# A Two-Helix Binder on the Toxin ChpB, Substitution by Substitution

The target is ChpB from Pediococcus, an mRNA interferase, which is a toxin enzyme that cuts RNA. The binder is a small protein of 66 residues, built from two helices joined by a glycine-rich loop. All the structures here are predicted and all the verdicts on binding are computed from them; nothing is measured.

Target, ChpB: MKKLTNGNKLYEQGDLVWINFSPTEGHEQRGRRPALVFSIADTQKIDGVMLVLPITSTKNYRSLSIKINTPDVYGKVLVDQVKTIDPSSEERDVEYIGTCPNDVFDAVDDLFDQLIHK

Starting design: MSFAERLQAEADRLERAFVRSVEERERTGGRGGSASPEELRNVLREIERLRRASARLAQRAREAAQ

Here is the predicted structure of the unmutated complex.
Amino acid sequence: MKKLTNGNKLYEQGDLVWINFSPTEGHEQRGRRPALVFSIADTQKIDGVMLVLPITSTKNYRSLSIKINTPDVYGKVLVDQVKTIDPSSEERDVEYIGTCPNDVFDAVDDLFDQLIHK
Amino acid sequence: MSFAERLQAEADRLERAFVRSVEERERTGGRGGSASPEELRNVLREIERLRRASARLAQRAREAAQ
């Protein structure tokens, strides 16, 4: 996460953040929970939003998930539940936690890359 | 909206922003805090990544429906 000269924050790929996901519908993730910033900062700079992957503590099996266990964040990164988030939104109330461990991020990134190979 | 459709929608949005950023950079000569050429190359790479992932997921959904 970097602070811009205009006072806004630029989140970086691999940042862990708190986000308010409410309101949502159906079985999608709800409430304030951790998420992984998946998009690179360069895309955020030009379109004003970031792609995040919600992290849930549920025990249900999910085929497109990667386990994360750090002092600050525990659960599964849901690679198929990508959300577009405006990081300046007061309702989303985005708050920086820290940086995702490299091995966890690499596993998430590898899983996403498998989607582009036959 | 499916996962594939979300990725495609983001790629479309990002491509429109990319085109606007290229045009702004040409107009201003790179002044005013516009995206750098390196940043624009990174964005283009991300657009391609999102479109490939979306296409692969759509293909898998078609195969599963057969």
């Amino acid at each position: 996460m970097k602070k811009l000269t205009n006072g806004n924050k630029l989140y970086e790929q691999g940042d862990l953040v708190w986000i308010n996901f409410s309101p949502t519908e159906g079985h999608e993730q709800r409430g304030r929970r951790p998420a992984l910033v998946f998009s690179i900062a360069d895309t955020q700079k030009i379109d004003g939003v970031m792609l995040v992957l919600p992290i849930t503590s549920t025990k249900n099996y999910r085929s497109l998930s990667i386990k994360i266990n750090t002092p600050d964040v525990y659960g599964k990164v849901l690679v198929d539940q990508v959300k577009t988030i405006d990081p300046s939104s007061e309702e989303r109330d985005v708050e920086y936690i820290g940086t995702c461990p490299n091995d966890v991020f690499d596993a998430v990134d590898d899983l996403f890359d498998q989607l582009i190979h036959k | 909206m499916s996962f594939a459709e979300r990725l495609q929608a983001e790629a479309d949005r990002l491509e429109r922003a990319f085109v606007r950023s290229v045009e702004e950079r040409e107009r201003t000569g790179g002044r005013g805090g516009s995206a750098s050429p390196e940043e624009l190359r990174n964005v283009l790479r991300e657009i391609e990544r999102l479109r490939r992932a979306s296409a692969r997921l759509a293909q898998r959904a078609r195969e599963a429906a057969q």

Both helices lie against the target. At the beginning of helix 1, the binder's F3 rests among V79, D80, V82 and L115 of the target, while R6 makes a side-chain H-bond to the backbone of D80. Further along, E10 lies against L51, R13 against V49, L14 against T43 and I46, and A17 against I46 and D47.

Helix 2 begins with charge and ends with a mixture of chemistry. E39 forms a salt bridge with the target's K45 but also sits close to the like-charged D42, to which N42 makes an H-bond. V43 covers D42, T43 and I46. R49 pairs with the acids D109 and D113, and A53, R56 and L57 continue the contact along F112, L115 and the target's C-terminal end.

Each mutant below is compared with the working design, meaning the best design so far. At the outset, that is the starting design.

## E39A

This substitution shortens a charged side chain near the start of helix 2. Following E39A, the target is predicted to be bound worse than by the working design, which stays as it is. E39 pairs with the target's K45 despite having D42 close by. A39 still touches D42 but has no charge to offer K45, and the loss of that salt bridge is a plausible reason for the result.

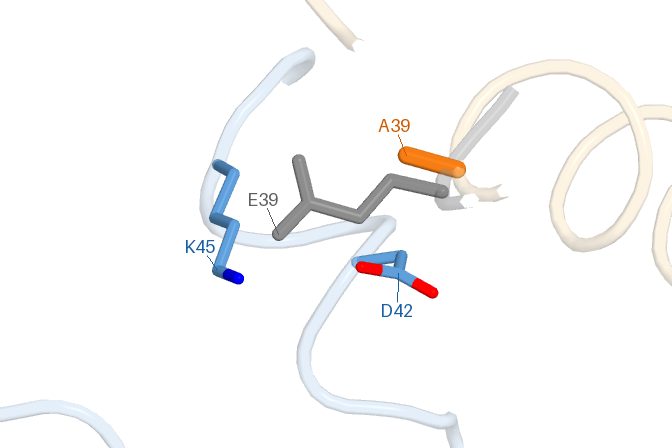
Close-up of E39A beside target residues D42 and K45, with the old side chain in gray, the new one in orange and the target's residues in blue. Here and below, any dashes link polar atoms that lie close in one sampled model; the text follows the consensus of the predictions, so the two can differ.

## E10I and A35E

One substitution is in the middle of helix 1, the other in the loop. Predicted binding strength for the E10I, A35E mutant seems higher than for the working design, so both changes are carried forward. E10 rests on the target's L51; I10 keeps that contact and adds V82 and T84. Meanwhile residue 35 goes from grazing I46 to resting firmly on it. A nonpolar isoleucine probably suits L51 and V82 better than a charged glutamate does, but the pair is tested together, so neither change can claim the gain.

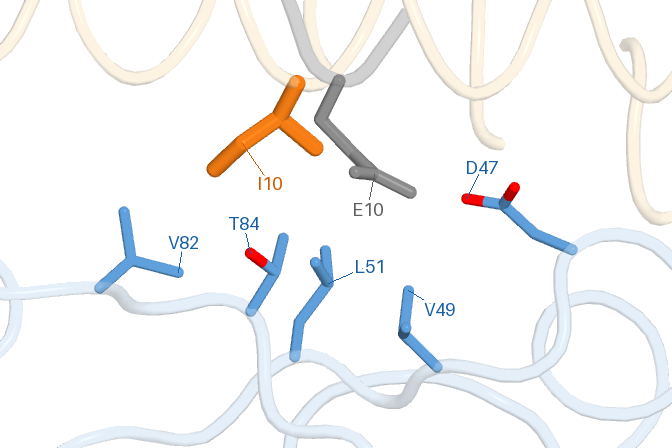
Close-up of E10I, with target residues D47, V49, L51, V82 and T84.

## F3E and E35A

Here an aromatic residue at the start of helix 1 becomes acidic, and the loop residue returns to alanine. If F3E and E35A are made, binding to the target is likely to be much poorer, and the working design is kept. Before the change, F3 lies against L64, D80 and L115, and E35 against I46. Afterwards the model cannot place either residue reliably on the target. Putting a negative charge where an aromatic ring met L64 and L115, with the acidic D80 nearby, is a likely cause, although E35A is present too.

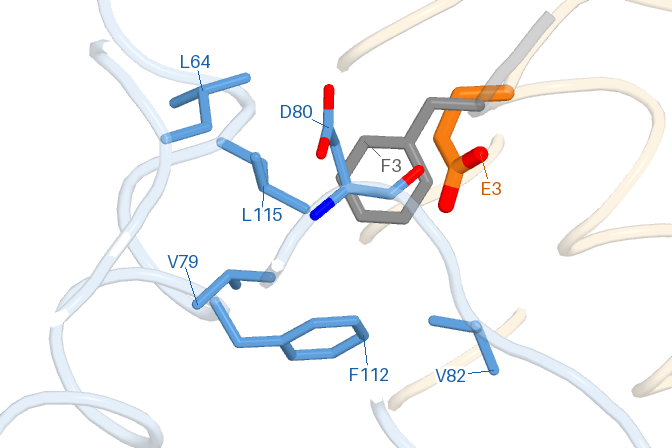
Close-up of F3E, with target residues L64, V79, D80, V82, F112 and L115.

## E35D and R56K

Both substitutions keep the charge of the original side chain, one in the loop and one late in helix 2. Once E35D and R56K are adopted, the binder is expected to bind the target as before, and the working design does not change. D35 still rests on the target's I46. K56 keeps the contact with L115 and the side-chain H-bond to the backbone of K118, and also lies against K118 itself. Conserved charge probably explains why so little shifts.

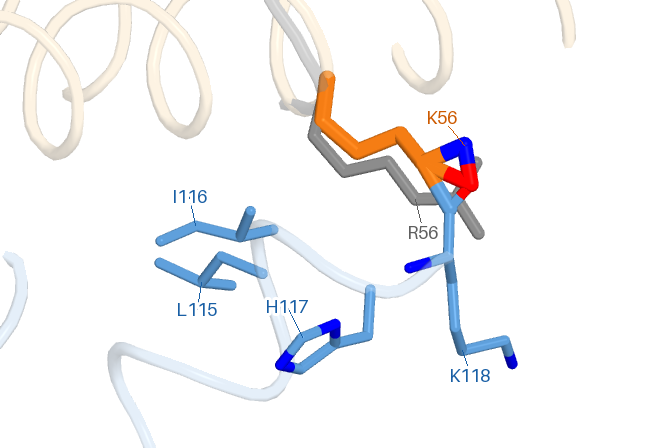
Close-up of R56K, with target residues L115, I116, H117 and K118.

## E46L

This substitution replaces an acid with a nonpolar residue in helix 2. With E46L in place, predicted binding to the target is stronger than for the working design, and L46 is carried forward. E46 lies against the target's I40 and T43. L46 makes only light contact, with S39, T43 and L51, while the neighboring N42 picks up I40. Removing a charge beside nonpolar residues may help, but contacts this light do not fully account for the gain.

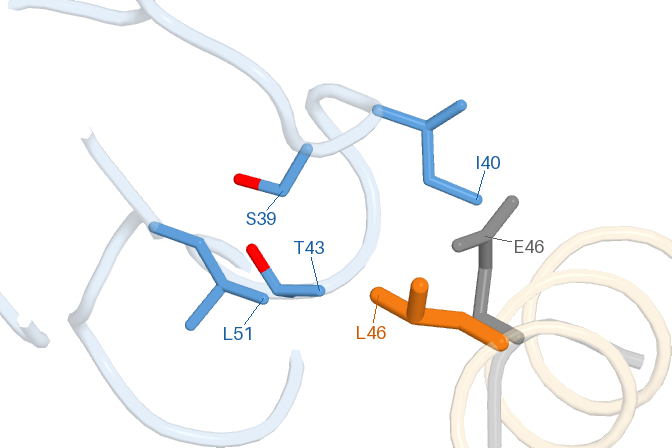
Close-up of E46L, with target residues S39, I40, T43 and L51.

## F3Y and E39K

The first substitution adds a hydroxyl to the ring at position 3; the second reverses the charge at position 39. Were the binder to take on F3Y and E39K, the expected result would be a large loss of binding, so the working design stands. Y3 gains a side-chain H-bond to the backbone of V79 but gives up L64 and L115. K39 loses the salt bridge with the target's K45 and now sits near it with the same charge. Either change could plausibly hurt, and this mutant cannot separate them.

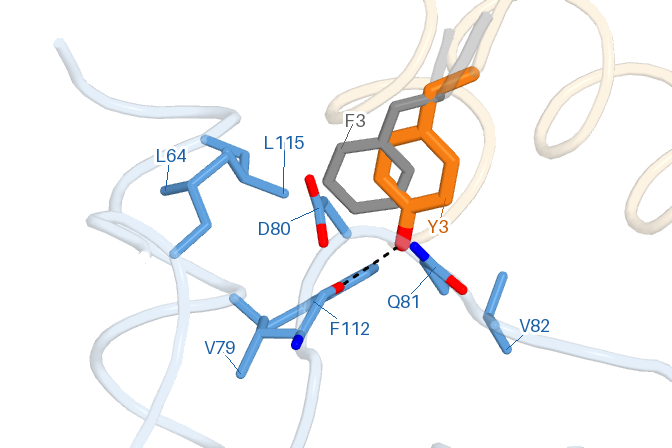
Close-up of F3Y, with target residues L64, V79, D80, Q81, V82, F112 and L115.

## R6T

A long, positively charged side chain in helix 1 becomes short and neutral. Following R6T, the target is predicted to be bound as well as by the working design, which remains in place. R6 has a salt bridge with the target's E28 and a side-chain H-bond to the backbone of D80, but it also lies close to the like-charged K83. T6 merely brushes V82. Losing the repulsion along with the attractions may be why the balance holds.

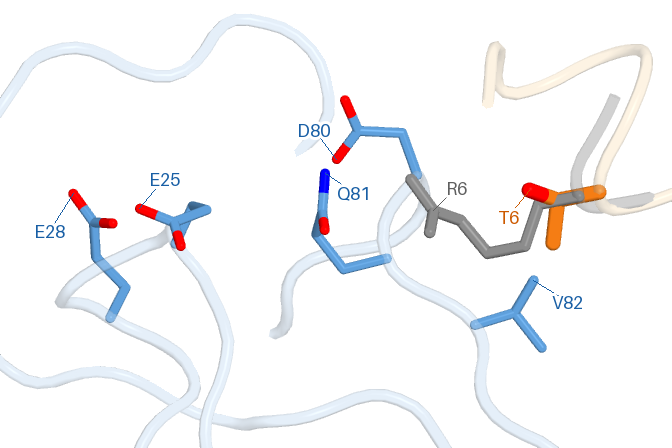
Close-up of R6T, with target residues E25, E28, D80, Q81 and V82.

## A17S

This substitution adds a single hydroxyl to the middle of helix 1. Predicted binding strength for the A17S mutant seems level with that of the working design, which is retained. S17 keeps the contacts A17 has with the target's I46 and D47, and adds an H-bond to D47. The side chain remains small, which probably lets it fit as before; the extra H-bond brings no predicted gain.

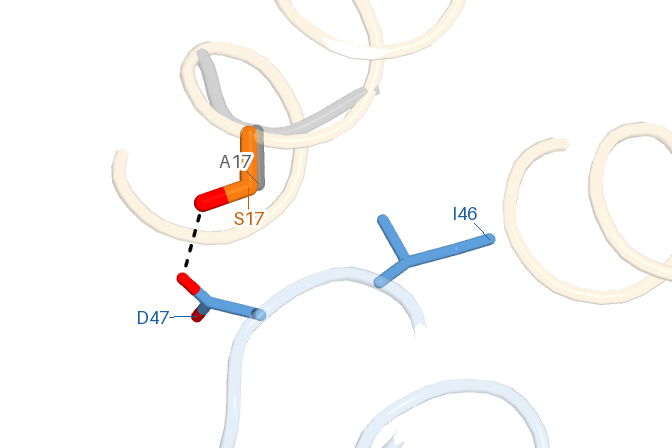
Close-up of A17S, with target residues I46 and D47.

## S21A

One helical turn beyond position 17, a hydroxyl is removed. If S21A is made, binding to the target is likely to be comparable, and the working design is unchanged. S21 only skims the target's I46, and A21 has no lasting contact at all. F3 loses V79 and V43 loses T43, without a visible cost. The simplest inference is that position 21 contributed little to begin with.

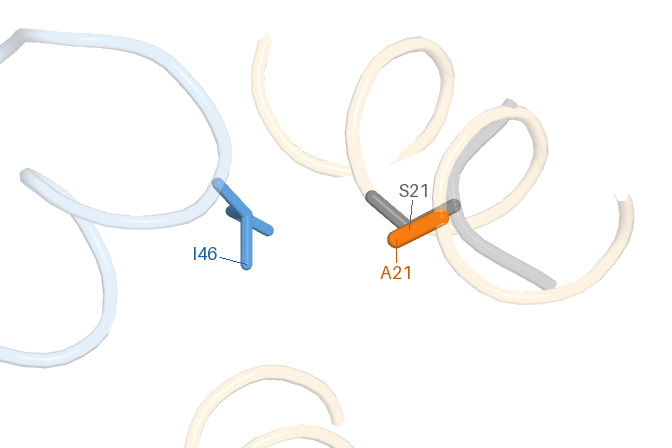
Close-up of S21A, with target residue I46.

## V43M and L46D

These substitutions sit one turn apart on helix 2: one lengthens a nonpolar side chain, the other brings back an acid at position 46. Once V43M and L46D are adopted, the binder is expected to bind the target much more loosely, so neither is kept. V43 rests on the target's D42, T43 and I46, and L46 lies lightly on S39, T43 and L51. In the mutant, neither residue has a dependable placement. A negative charge at 46 near L51 is one possible cause, the bulkier M43 another.

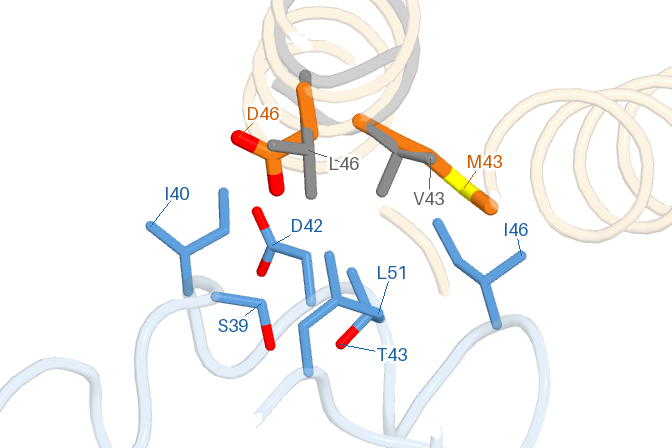
Close-up of V43M and L46D, with target residues S39, I40, D42, T43, I46 and L51.

## A17M and L46M

Methionine enters both helices at once. With A17M and L46M in place, predicted binding to the target is weaker than for the working design, which carries on. M17 keeps D47 but loses I46, and M46 still makes only light contact, now with F38, S39 and T43. Nearby, R13 gives up its salt bridge with the target's D47 and gains an H-bond to T84. The larger side chain at 17 may crowd this area, though the share of each substitution is unknown.

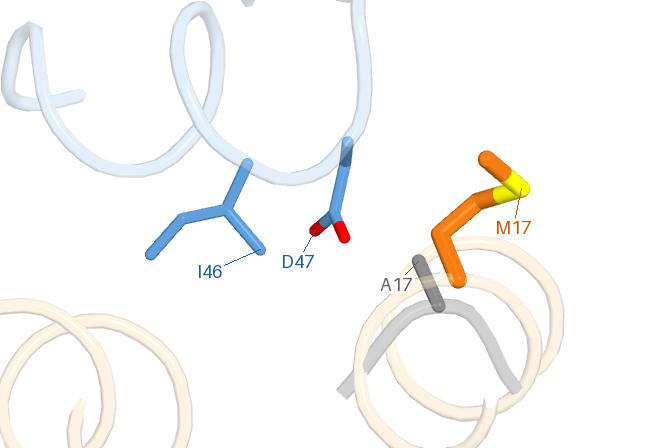
Close-up of A17M, with target residues I46 and D47.

## S21V and A53M

Each helix receives a larger nonpolar side chain. Were the binder to take on S21V and A53M, the expected result would be a loss of binding, and the working design is kept. Locally, both positions appear to gain: V21 rests more firmly on the target's I46, and M53 adds I116 to its contact with F112. However, L7 and R49 both lose F112. The bulk of M53 may displace these neighbors, but the pairing leaves that uncertain.

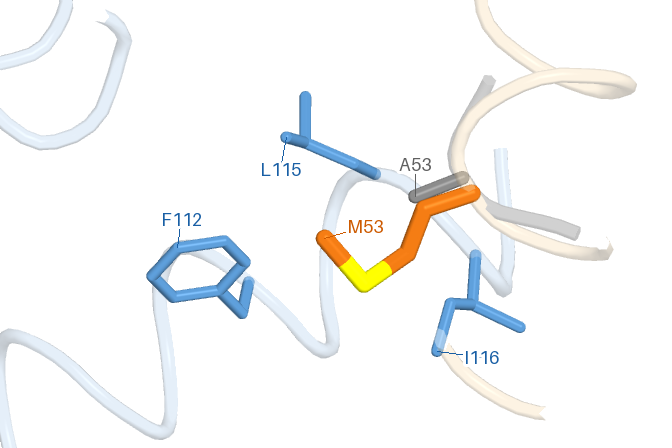
Close-up of A53M, with target residues F112, L115 and I116.

## S34E

This substitution places an acid in the loop. Following S34E, the target is predicted to be bound as well as by the working design, which stays. Neither S34 nor E34 keeps a lasting contact with the target, which fits the flat result. A new salt bridge between the binder's R6 and the target's E25 appears elsewhere, with no predicted benefit.

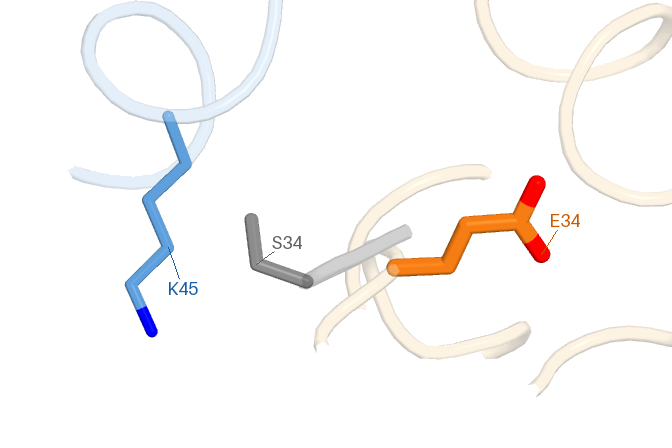
Close-up of S34E, with target residue K45.

## R60T

Near the end of helix 2, a long charged side chain is cut short. Predicted binding strength for the R60T mutant seems level with that of the working design, so nothing is carried forward. R60 lies against the target's K118 and makes a side-chain H-bond to its backbone; T60 reaches nothing steadily. Since both contacts go at no predicted cost, they probably add little here.

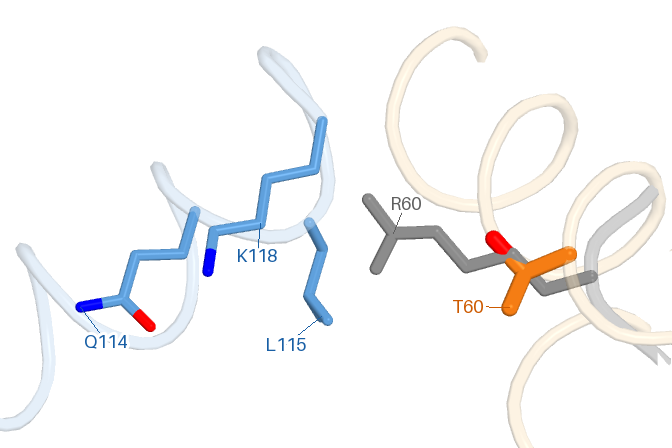
Close-up of R60T, with target residues Q114, L115 and K118.

## R6E and L46M

The charge at position 6 is reversed, and L46 becomes methionine. If R6E and L46M are made, binding to the target is likely to be much poorer, and the working design remains. E6 only brushes V82, having lost the salt bridge with the target's E28 and the H-bond to the backbone of D80. M46 rests on T43. Since T6 loses the same attractions without harm, the negative charge of E6 in an acidic neighborhood is a likelier problem, though L46M may contribute.

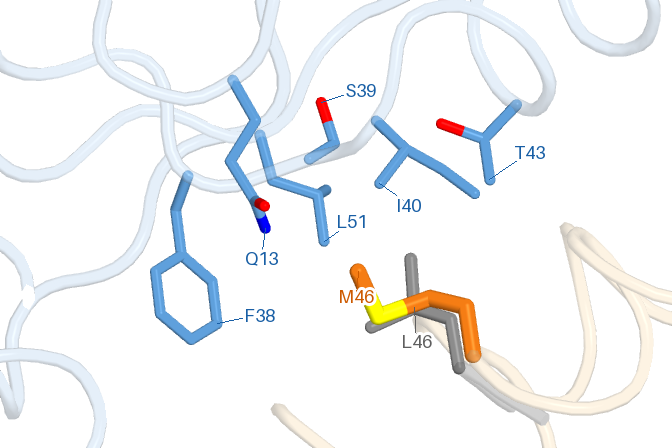
Close-up of L46M, with target residues Q13, F38, S39, I40, T43 and L51.

## L57F

A larger, aromatic side chain replaces leucine late in helix 2. Once L57F is adopted, the binder is expected to bind the target more loosely, so L57 stays. L57 rests on the target's L115, whereas F57 contacts L64 instead. F3 loses L115 at the same time, R52 loses I116, and R56 loses its H-bond to the backbone of K118. The added size probably disturbs a shared nonpolar contact around L115.

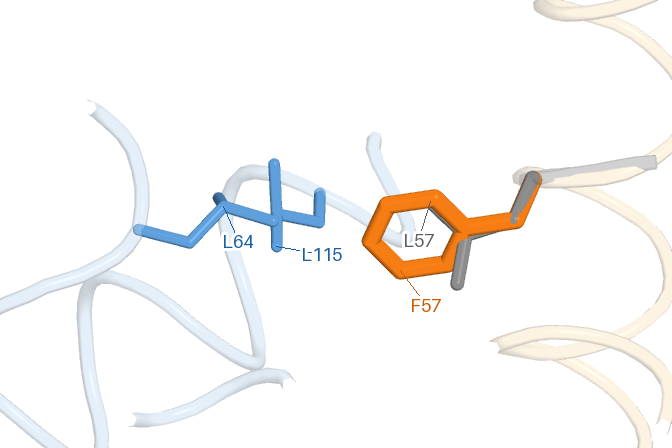
Close-up of L57F, with target residues L64 and L115.

## F3Y and E35Y

Tyrosine is placed both at the start of helix 1 and in the loop. With F3Y and E35Y in place, predicted binding to the target is weaker than for the working design, which is retained. Y35 keeps I46 and adds K45, so the loop loses no contact. Y3 again makes an H-bond to the backbone of V79 while giving up L64 and L115. The polar hydroxyl probably suits that nonpolar surface poorly, although E35Y is not ruled out.

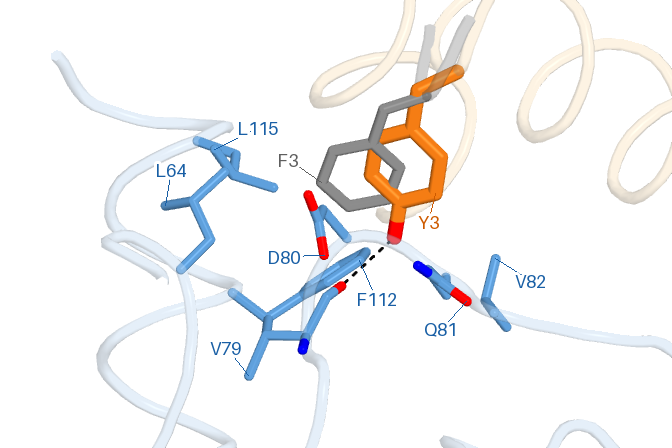
Close-up of F3Y, with target residues L64, V79, D80, Q81, V82, F112 and L115.

## E39R

Position 39 changes from negative to positive, this time alone. Were the binder to take on E39R, the expected result would be no real change in binding, and the working design keeps E39. E39 pairs with the target's K45 and sits uneasily near D42. R39 pairs with D42 instead, and rests on D42, K45 and I46. One salt bridge replacing another is a reasonable explanation for the even result.

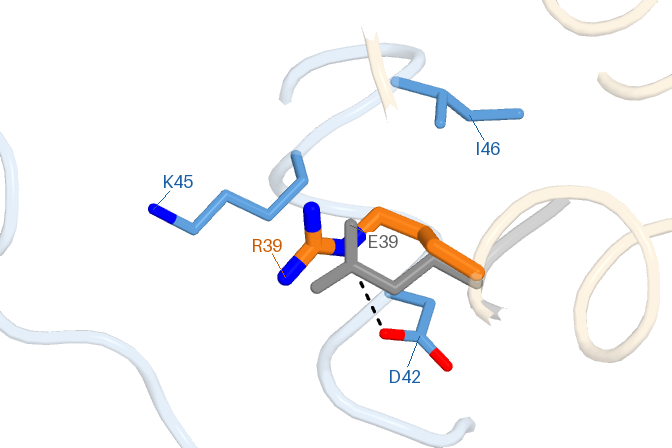
Close-up of E39R, with target residues D42, K45 and I46.

## R6T and E35A

Threonine returns at position 6, together with alanine in the loop. Following R6T and E35A, the target is predicted to be bound better than by the working design, and both substitutions are carried forward. T6 brushes V82, A35 still rests on I46, R60 gains L115, and F3 loses V79. These small shifts do not explain the gain. R6T alone leaves the prediction level, so the benefit may come from E35A or from the combination.

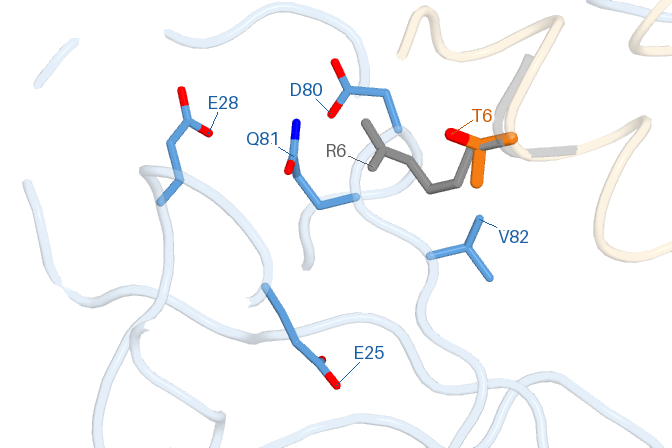
Close-up of R6T, with target residues E25, E28, D80, Q81 and V82.

## The final design

The last working design is the best overall, and it is predicted to bind far better than the starting design. It differs from the start by R6T, E10I and E46L; position 35 is back to its original alanine.

Final design: MSFAETLQAIADRLERAFVRSVEERERTGGRGGSASPEELRNVLRLIERLRRASARLAQRAREAAQ

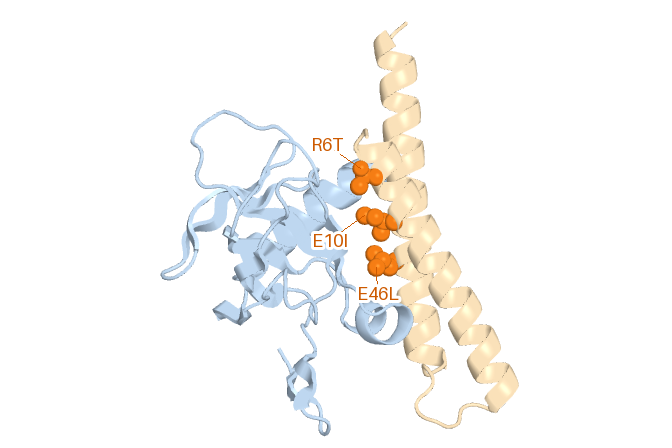
The whole final complex, with the target in pale blue, the binder in pale orange, and the side chains that differ from the start as orange spheres.

## What this target wants from a binder

At the start of helix 1, the predictions favor a purely nonpolar aromatic residue. F3 lies against L64, D80 and L115, and every mutant with tyrosine or glutamate there fares worse, though always with a second substitution present. L57 shares the L115 area, and the larger phenylalanine is predicted to hurt there. Position 6 accepts a small neutral threonine; a negative charge looks risky.

Along the middle of the interface, the predictions favor nonpolar side chains of suitable size. I10 serves L51 and V82, and L46 is preferred to glutamate even though its contacts are light. Position 17 accepts alanine or serine beside I46 and D47. Bulk at 17 and 53, and methionine at 43 or 46, appear only in paired mutants that do worse, so they call for caution rather than a firm rule.

Position 39 needs a charge that finds its partner: glutamate pairs with K45, arginine with D42, and alanine with neither. R49, which pairs with D109 and D113, is never varied, so keeping it is sensible but untested. Positions 21, 34 and 60 tolerate the single changes tried, and in the loop a plain alanine at 35 is enough.

The broader lesson is that gaining a contact does not guarantee better predicted binding. Y3, M53 and S17 all gain one, and none of their mutants is predicted to improve.